Design review of a minibinder for a YigZ family protein

The target is a YigZ family protein from a Planctomycetota bacterium, possibly a single domain of it.

Target sequence: MGPTESVADALAHLDRVRREFHDARHTCWAYRLGRAGEVSRVHDDGEPSGSAGWPILQQIESHALTDVVVFVTRYFGGTKLGVGGLVRAYAAAAAAALDRVAKRTVIVTRRVIVTYPYECEGAVQAVLVRKGLKPVESSFAEAACLRFDVPIDLVASFVREITDRTSGRAGIDIAQ

Starting binder: MSEAEKLVEEALKLFDAIRDKYLRKLRESGKPPDDRQLAGAFFLFDDGFVEIVEKMYDPKKKQ

Computed backbone of the complex, before any changes:
């Protein structure tokens, strides 16, 4: 083997080692959108069909999360996995990420200020119990004034129910 | 392209950048690559909330 062939072989070997050491071969993903999970997509990025994206999506569904995308990259470290092994590996990685998210989920809220005459107290409290809402601040002077951080998905129905149950006597101010 | 699909593409770029930085640090450590997975969960429509986790895949699953 001549010096040129030896050098080329060495460079090719080094490049293979660097690619294997440096390279993540696949970035697979799934997302789920909508309150009922009505839209979803998966991507296997060259893994066998059904071995990566689908297991990731199943984990999103089992965690009851939506409006989320999960990415998983598998580093090629020399271990060959069959399809069943891949399914389990992608599911486990997705579950690990989603477990952390579930513990730290922040619900998007909107500030709603409800002001009402005291004769409406019973009607307002009935709505609060039904919606599972509690004021973050309350003041009681010539009228009751309650401030809420209302989950954004509940704002429209909250406003509607307060208005209906108080016959329009409550004043409602939505910040932002 | 839908707003959600645009957000997924942006999240993918962020995840890929993090993956590349992680792989570079692993290569610079001199350690041979282990079988590992990097997973990230990104909430769409939530400002900046990102969880990234490394999951070590061990074929024997015992430690």
């Amino acid at each position: 083997m001549g010096p040129t062939e030896s050098v080329a072989d060495a460079l090719a070997h080094l490049d293979r080692v660097r690619r294997e050491f440096h390279d993540a071969r696949h970035t697979c993903w799934a997302y789920r959108l909508g309150r009922a999970g009505e839209v979803s997509r998966v991507h296997d990025d060259g893994e066998p069909s059904g071995s990566a994206g689908w297991p990731i999506l199943q984990q999103i569904e089992s965690h009851a999360l939506t409006d989320v995308v999960v990415f998983v990259t598998r580093y090629f470290g020399g271990t060959k996995l069959g399809v069943g092994g891949l399914v389990r590996a992608y599911a486990a990685a997705a579950a690990a990420a989603l477990d952390r998210v579930a513990k730290r989920t922040v619900i998007v809220t909107r500030r709603v200020i409800v002001t009402y005459p005291y004769e409406c107290e019973g009607a307002v409290q009935a709505v609060l119990v039904r919606k599972g809402l509690k004021p973050v601040e309350s003041s009681f002077a010539e009228a009751a004034c309650l401030r809420f951080d209302v989950p954004i998905d509940l704002v429209a129905s909250f406003v509607r129910e307060i208005t209906d149950r108080t016959s329009g006597r409550a004043g409602i101010d939505i910040a932002q | 392209m839908s707003e959600a699909e645009k957000l997924v593409e942006e999240a993918l770029k962020l995840f890929d950048a993090i993956r590349d930085k992680y792989l570079r640090k692993l290569r610079e450590s001199g350690k041979p690559p282990d079988d590992r997975q990097l997973a990230g969960a990104f909430f769409l429509f939530d400002d900046g909330f990102v969880e990234i986790v490394e999951k070590m895949y061990d074929p024997k699953k015992k430690q």

All structures and effects described here are predictions from a structural model and have not been verified by experiment.

The first design makes the edit L38F and is predicted to bind far worse than the starting binder. Leu38, in the binder's first strand, forms a backbone hydrogen bond with target Thr73 and rests against Tyr75. With phenylalanine the model finds no reliable complex, perhaps because the rigid ring cannot fit beside the paired strands.

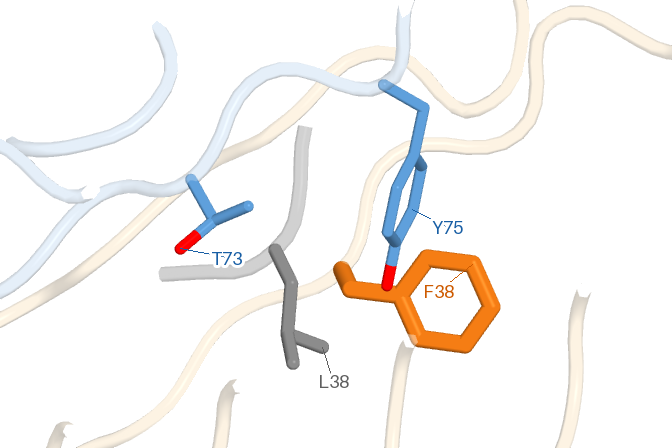
L38F overlaid on the earlier pose near target Thr73 and Tyr75, with the old side chain gray, the new one orange and target residues blue. Throughout, dashed lines are the polar contacts of just the one model drawn; a bond that most other predictions lack is treated as absent in the text.

L12A with R36L comes out behind in the prediction. Leu12, on the binder's helix, touches target Phe71, while loop residue Arg36 lies against target Tyr75 and bonds to its backbone. The variant's placement is uncertain, and either the smaller helix side chain or the newly hydrophobic loop residue could be responsible.

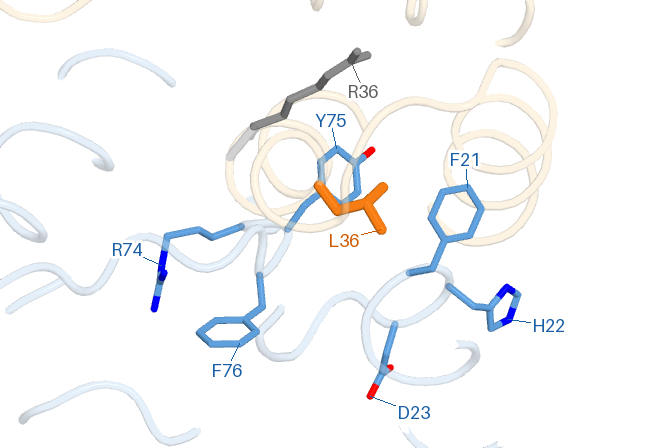
R36L overlaid on the earlier pose, near target Arg74, Tyr75 and Phe76.

A41V is predicted to bind better and becomes the current lead. Ala41, in the first strand, only grazes a hydrophobic patch where a target strand meets a helix. Valine reaches Val70, Ala97, Leu98 and Val101 there, so the gain probably comes from filling spare room with a side chain well suited to a strand.

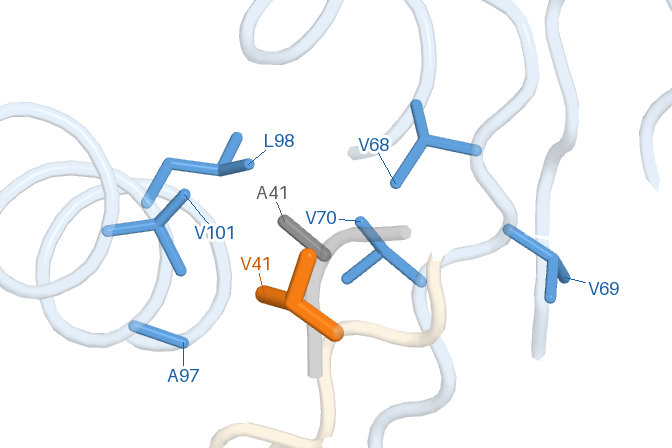
A41V among target Val70, Ala97, Leu98 and Val101.

Combining A4G and A39F gives a design that is far inferior by the score. Binder Ala4 had touched target Leu33, and Ala39 had sat against target Ala93. No dependable pose remains. Glycine may loosen the helix, and phenylalanine may be too large for its strand position, but the two effects cannot be separated.

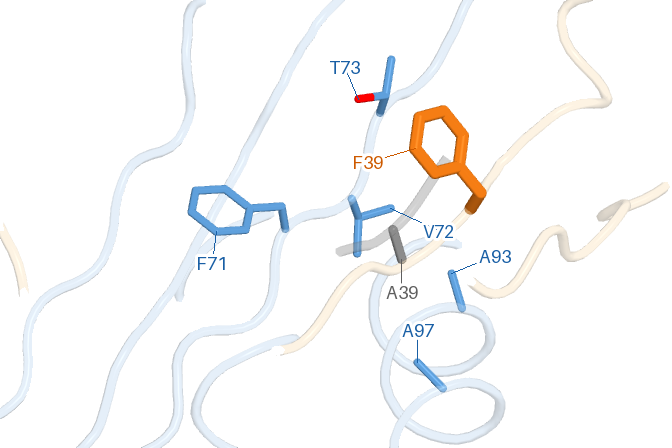
A39F beside target Phe71, Val72, Thr73, Ala93 and Ala97.

L23V and K55Q together come out ahead in the prediction, and both join the current lead. On the helix, Val23 keeps leucine's contact with target Tyr75 but gives up Phe21. In the second strand, Lys55 had leaned on target Ala92, whereas Gln55 only brushes Ala92, Ala93 and Ala96. These lighter contacts do not explain the gain.

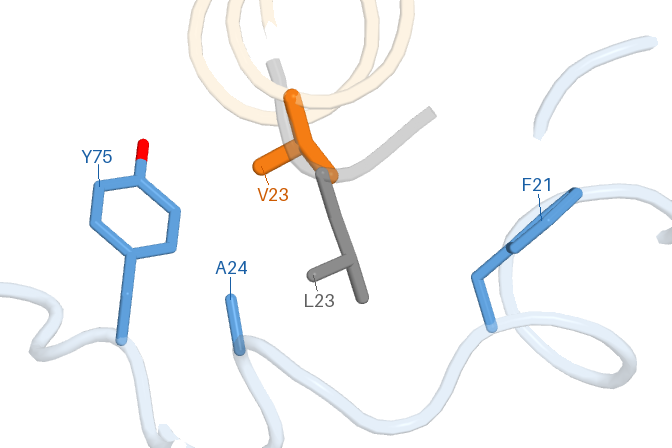
L23V near target Phe21, Ala24 and Tyr75.

The design carrying K21E, R36K and Q55R is predicted to bind worse. Binder position 21 loses a faint contact with target Leu14. Lys36 keeps the backbone bond to target Tyr75 but no longer packs against it, and binder Tyr22 also leaves that residue. Arg55 gains contact with target Ala92 and Ala93. Thinner packing around Tyr75 may outweigh that addition, though no single edit can be blamed.

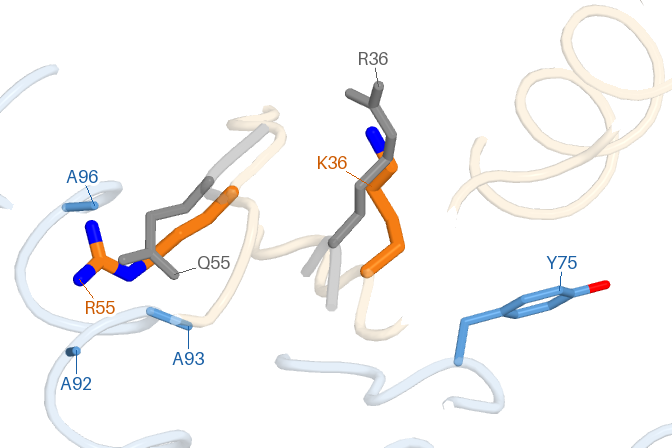
R36K and Q55R with target Tyr75, Ala92, Ala93 and Ala96.

I52F is inferior by the score. Neither side chain at this second-strand position touches the target consistently, and contacts elsewhere are both gained and lost. The cost may be indirect, through the packing of the binder itself.

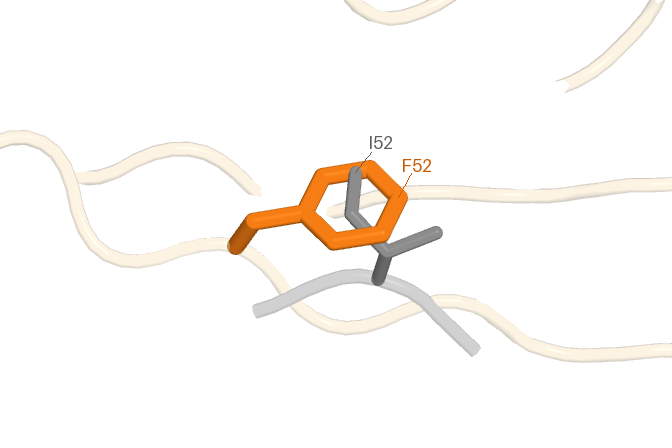
I52F with the old binder overlaid on the new pose and no target residue near enough to draw.

With F15Q, K21E and Q55E, the design falls far behind in the prediction and cannot be placed with confidence. Binder Phe15 had covered target Thr27, Phe71 and Thr73, while Lys21 and Gln55 barely reached the target. Losing the aromatic ring is the likeliest cause, although the added negative charges may contribute.

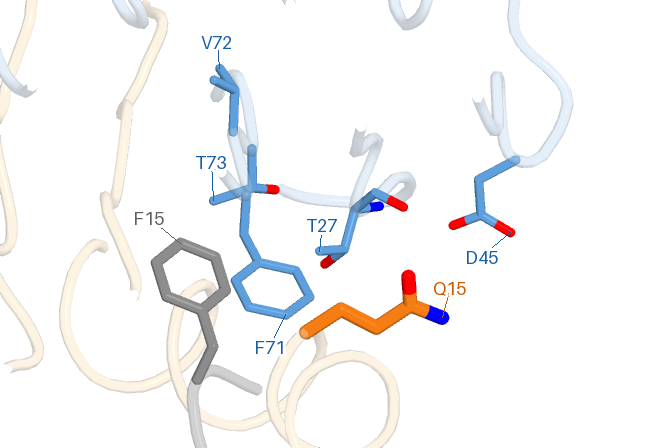
F15Q overlaid on the earlier pose, facing target Thr27, Phe71 and Thr73.

D35S is predicted to bind worse. Asp35, in the binder's loop, nestles against target Gly78 and Thr79 and hydrogen bonds to both the backbone and side chain of Thr79. Serine makes only a backbone bond with target Tyr75, and the binder shifts. The longer, charged aspartate appears to anchor this loop in a way serine cannot.

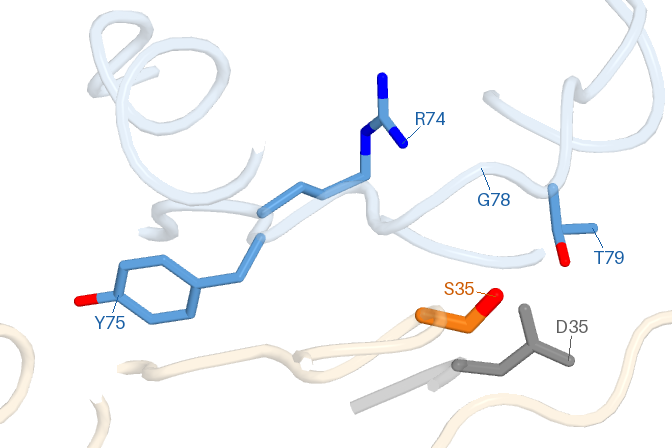
D35S beside target Arg74, Tyr75, Gly78 and Thr79.

A4K is superior by the score and is carried into the current lead. Lysine keeps alanine's contact with target Leu33 and adds a salt bridge to Asp67, a plausible source of the gain. The pose also moves, and binder Glu5 trades its salt bridge with target Arg41 for a hydrogen bond to Tyr31.

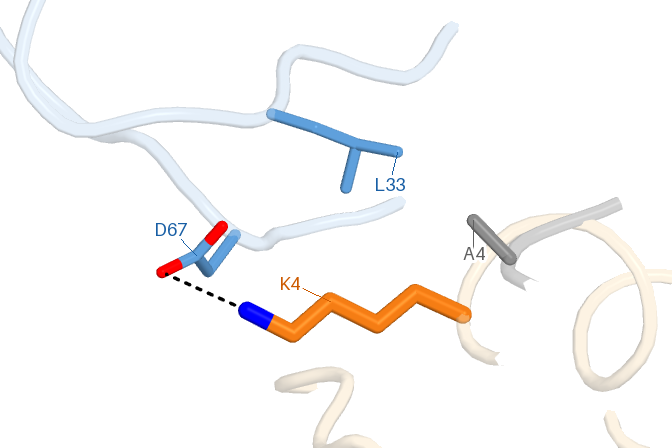
A4K with target Leu33 and Asp67, the old binder overlaid on the new pose.

V8D, F42L and I52M together are predicted to bind far worse, leaving no trustworthy pose. All three replace binder residues in hydrophobic contact with the target: Val8 with Trp29, Tyr31 and Phe71, Phe42 with Val69 and Phe71, and Ile52, in the current lead, with Val101. Putting aspartate against aromatic rings is probably costly, but its share is unknown.

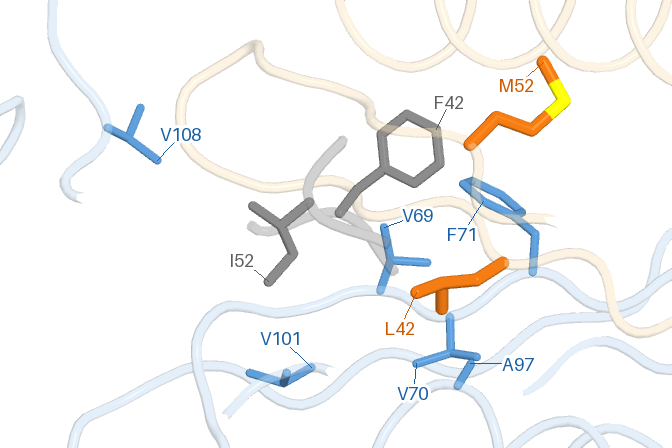
F42L and I52M overlaid on the earlier pose, near target Val69, Phe71 and Val101.

I52Y comes out behind in the prediction. Tyrosine touches target Val101 just as isoleucine does, and the mixed changes elsewhere offer no clear explanation. Together with the phenylalanine result, this suggests that the binder's strand accommodates a compact, branched side chain better than a ring.

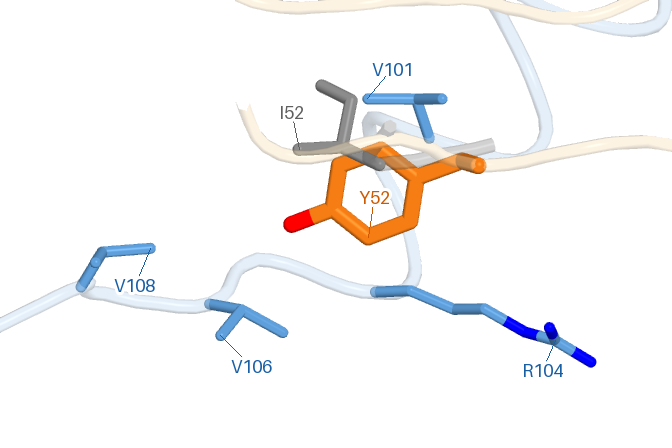
I52Y near target Val101, Arg104, Val106 and Val108.

The combination of D16L, D20E and F43L is predicted to bind better and becomes the current lead. On the helix, Leu16 replaces a hydrogen bond to target Thr27 with packing against it. In the first strand, Leu43 touches target Ile152 where phenylalanine had touched Val68. Binder Asp20 had no regular partner, and Glu20 now lies near the target's own Glu20, a pairing that should repel. The leucines look the likelier contributors, but none of these edits is tested alone.

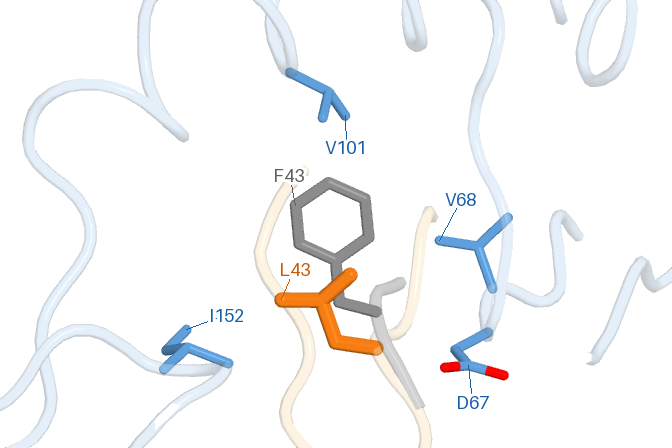
F43L with target Asp67, Val68, Val101 and Ile152.

E9I with L12F comes out about level in the prediction, so the current lead stays. Binder position 9, previously without a steady contact, now reaches target Ala10 and Leu11. Phe12 keeps target Phe71 and adds Leu11, Leu14, Asp15 and Thr27. Meanwhile binder Leu16 leaves Thr27, and Gln55 loses a hydrogen bond to target Arg100. Such losses may offset the broader contact.

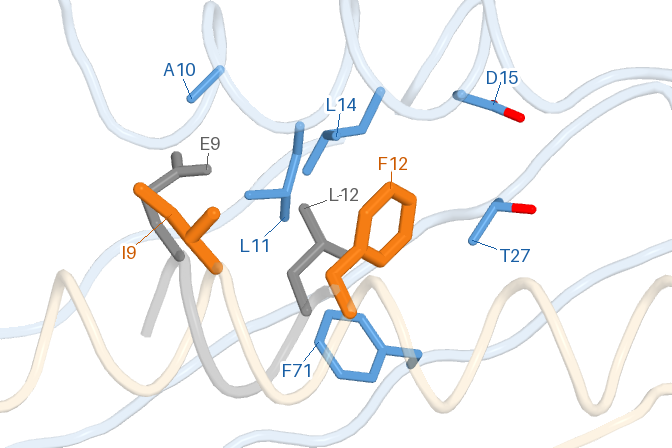
L12F and E9I against target Ala10, Leu11, Leu14, Asp15, Thr27 and Phe71.

Y57Q is inferior by the score. Binder Tyr57, in the second strand, lies across Ala92, Ala93 and Ala96 of a target helix. Glutamine makes no lasting contact, and binder Val53 also loses target Ala97 and Arg100. The alanines likely offer a flat, nonpolar surface that suits a ring better than a flexible amide.

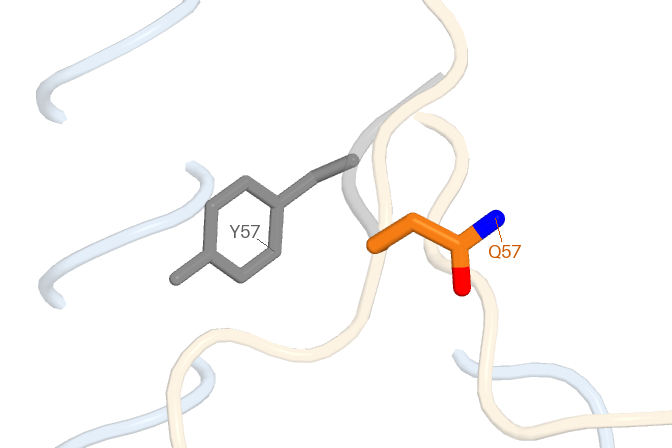
Y57Q with the old binder overlaid on the new pose and no target residue within drawing range.

Q37I paired with I52Y is predicted to bind worse. At the start of the binder's first strand, isoleucine retains contact with target Arg74, Ala89 and Ala93 but loses Val72 and glutamine's hydrogen bond to the Ala89 backbone. Tyr52 only skims target Arg104, giving up Ile52's backbone hydrogen bond to it and the contact with Val101. Since I52Y was already unfavorable alone, the effect of Q37I remains uncertain.

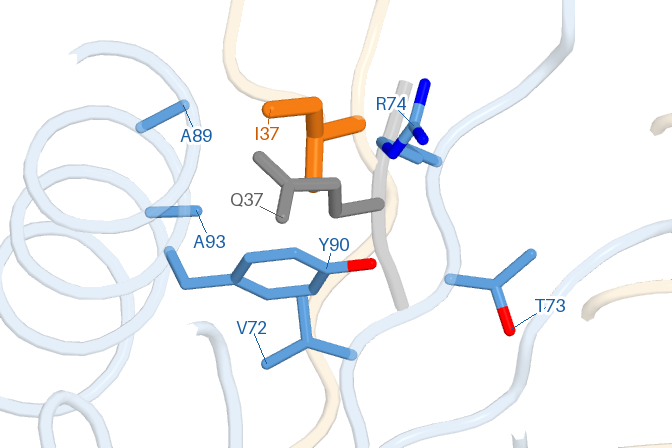
Q37I among target Val72, Arg74, Ala89 and Ala93.

The best design overall carries A4K, D16L, D20E, L23V, A41V, F43L and K55Q. It is predicted to bind far better than the starting binder, with a confidently modelled interface.

Final binder: MSEKEKLVEEALKLFLAIREKYVRKLRESGKPPDDRQLAGVFLLFDDGFVEIVEQMYDPKKKQ

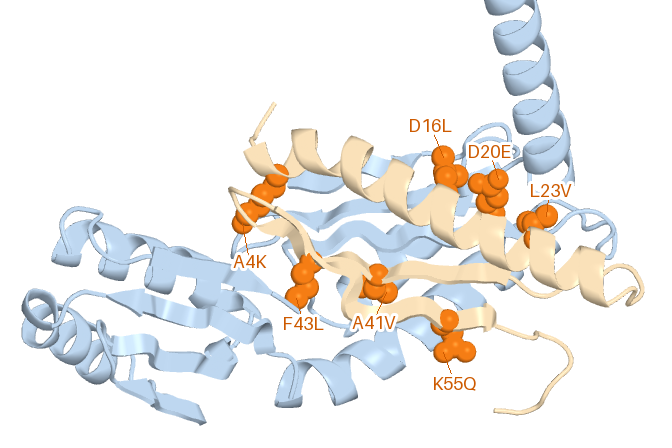
The final complex, with the target pale blue, the binder pale orange and the side chains changed from the start as orange spheres.

The predictions favor a binder whose first strand pairs with the target's strand from Asp67 to Thr73, through the backbones of binder residues 38, 40, 42 and 44. Along it they favor leucine at 38 and valine at 41, which fills the patch around target Val70 and Leu98. Aspartate at binder position 35 secures target Thr79, lysine at 4 meets target Asp67, and tyrosine at 57 covers the target's helical alanines. Isoleucine is preferred at 52.

Evidence from combined edits is less direct. It supports hydrophobic binder residues at 8, 12, 15, 16 and 42 over the target face bearing Thr27, Tyr31 and Phe71, along with a small residue at 39, leucine at 43 and glutamine at 37 and 55. The predictions argue against phenylalanine at 38, aromatic rings at 52, serine at 35 and glutamine at 57, and more tentatively against polar residues at 8 or 15. Extra hydrophobic bulk at 9 and 12 brings no predicted gain.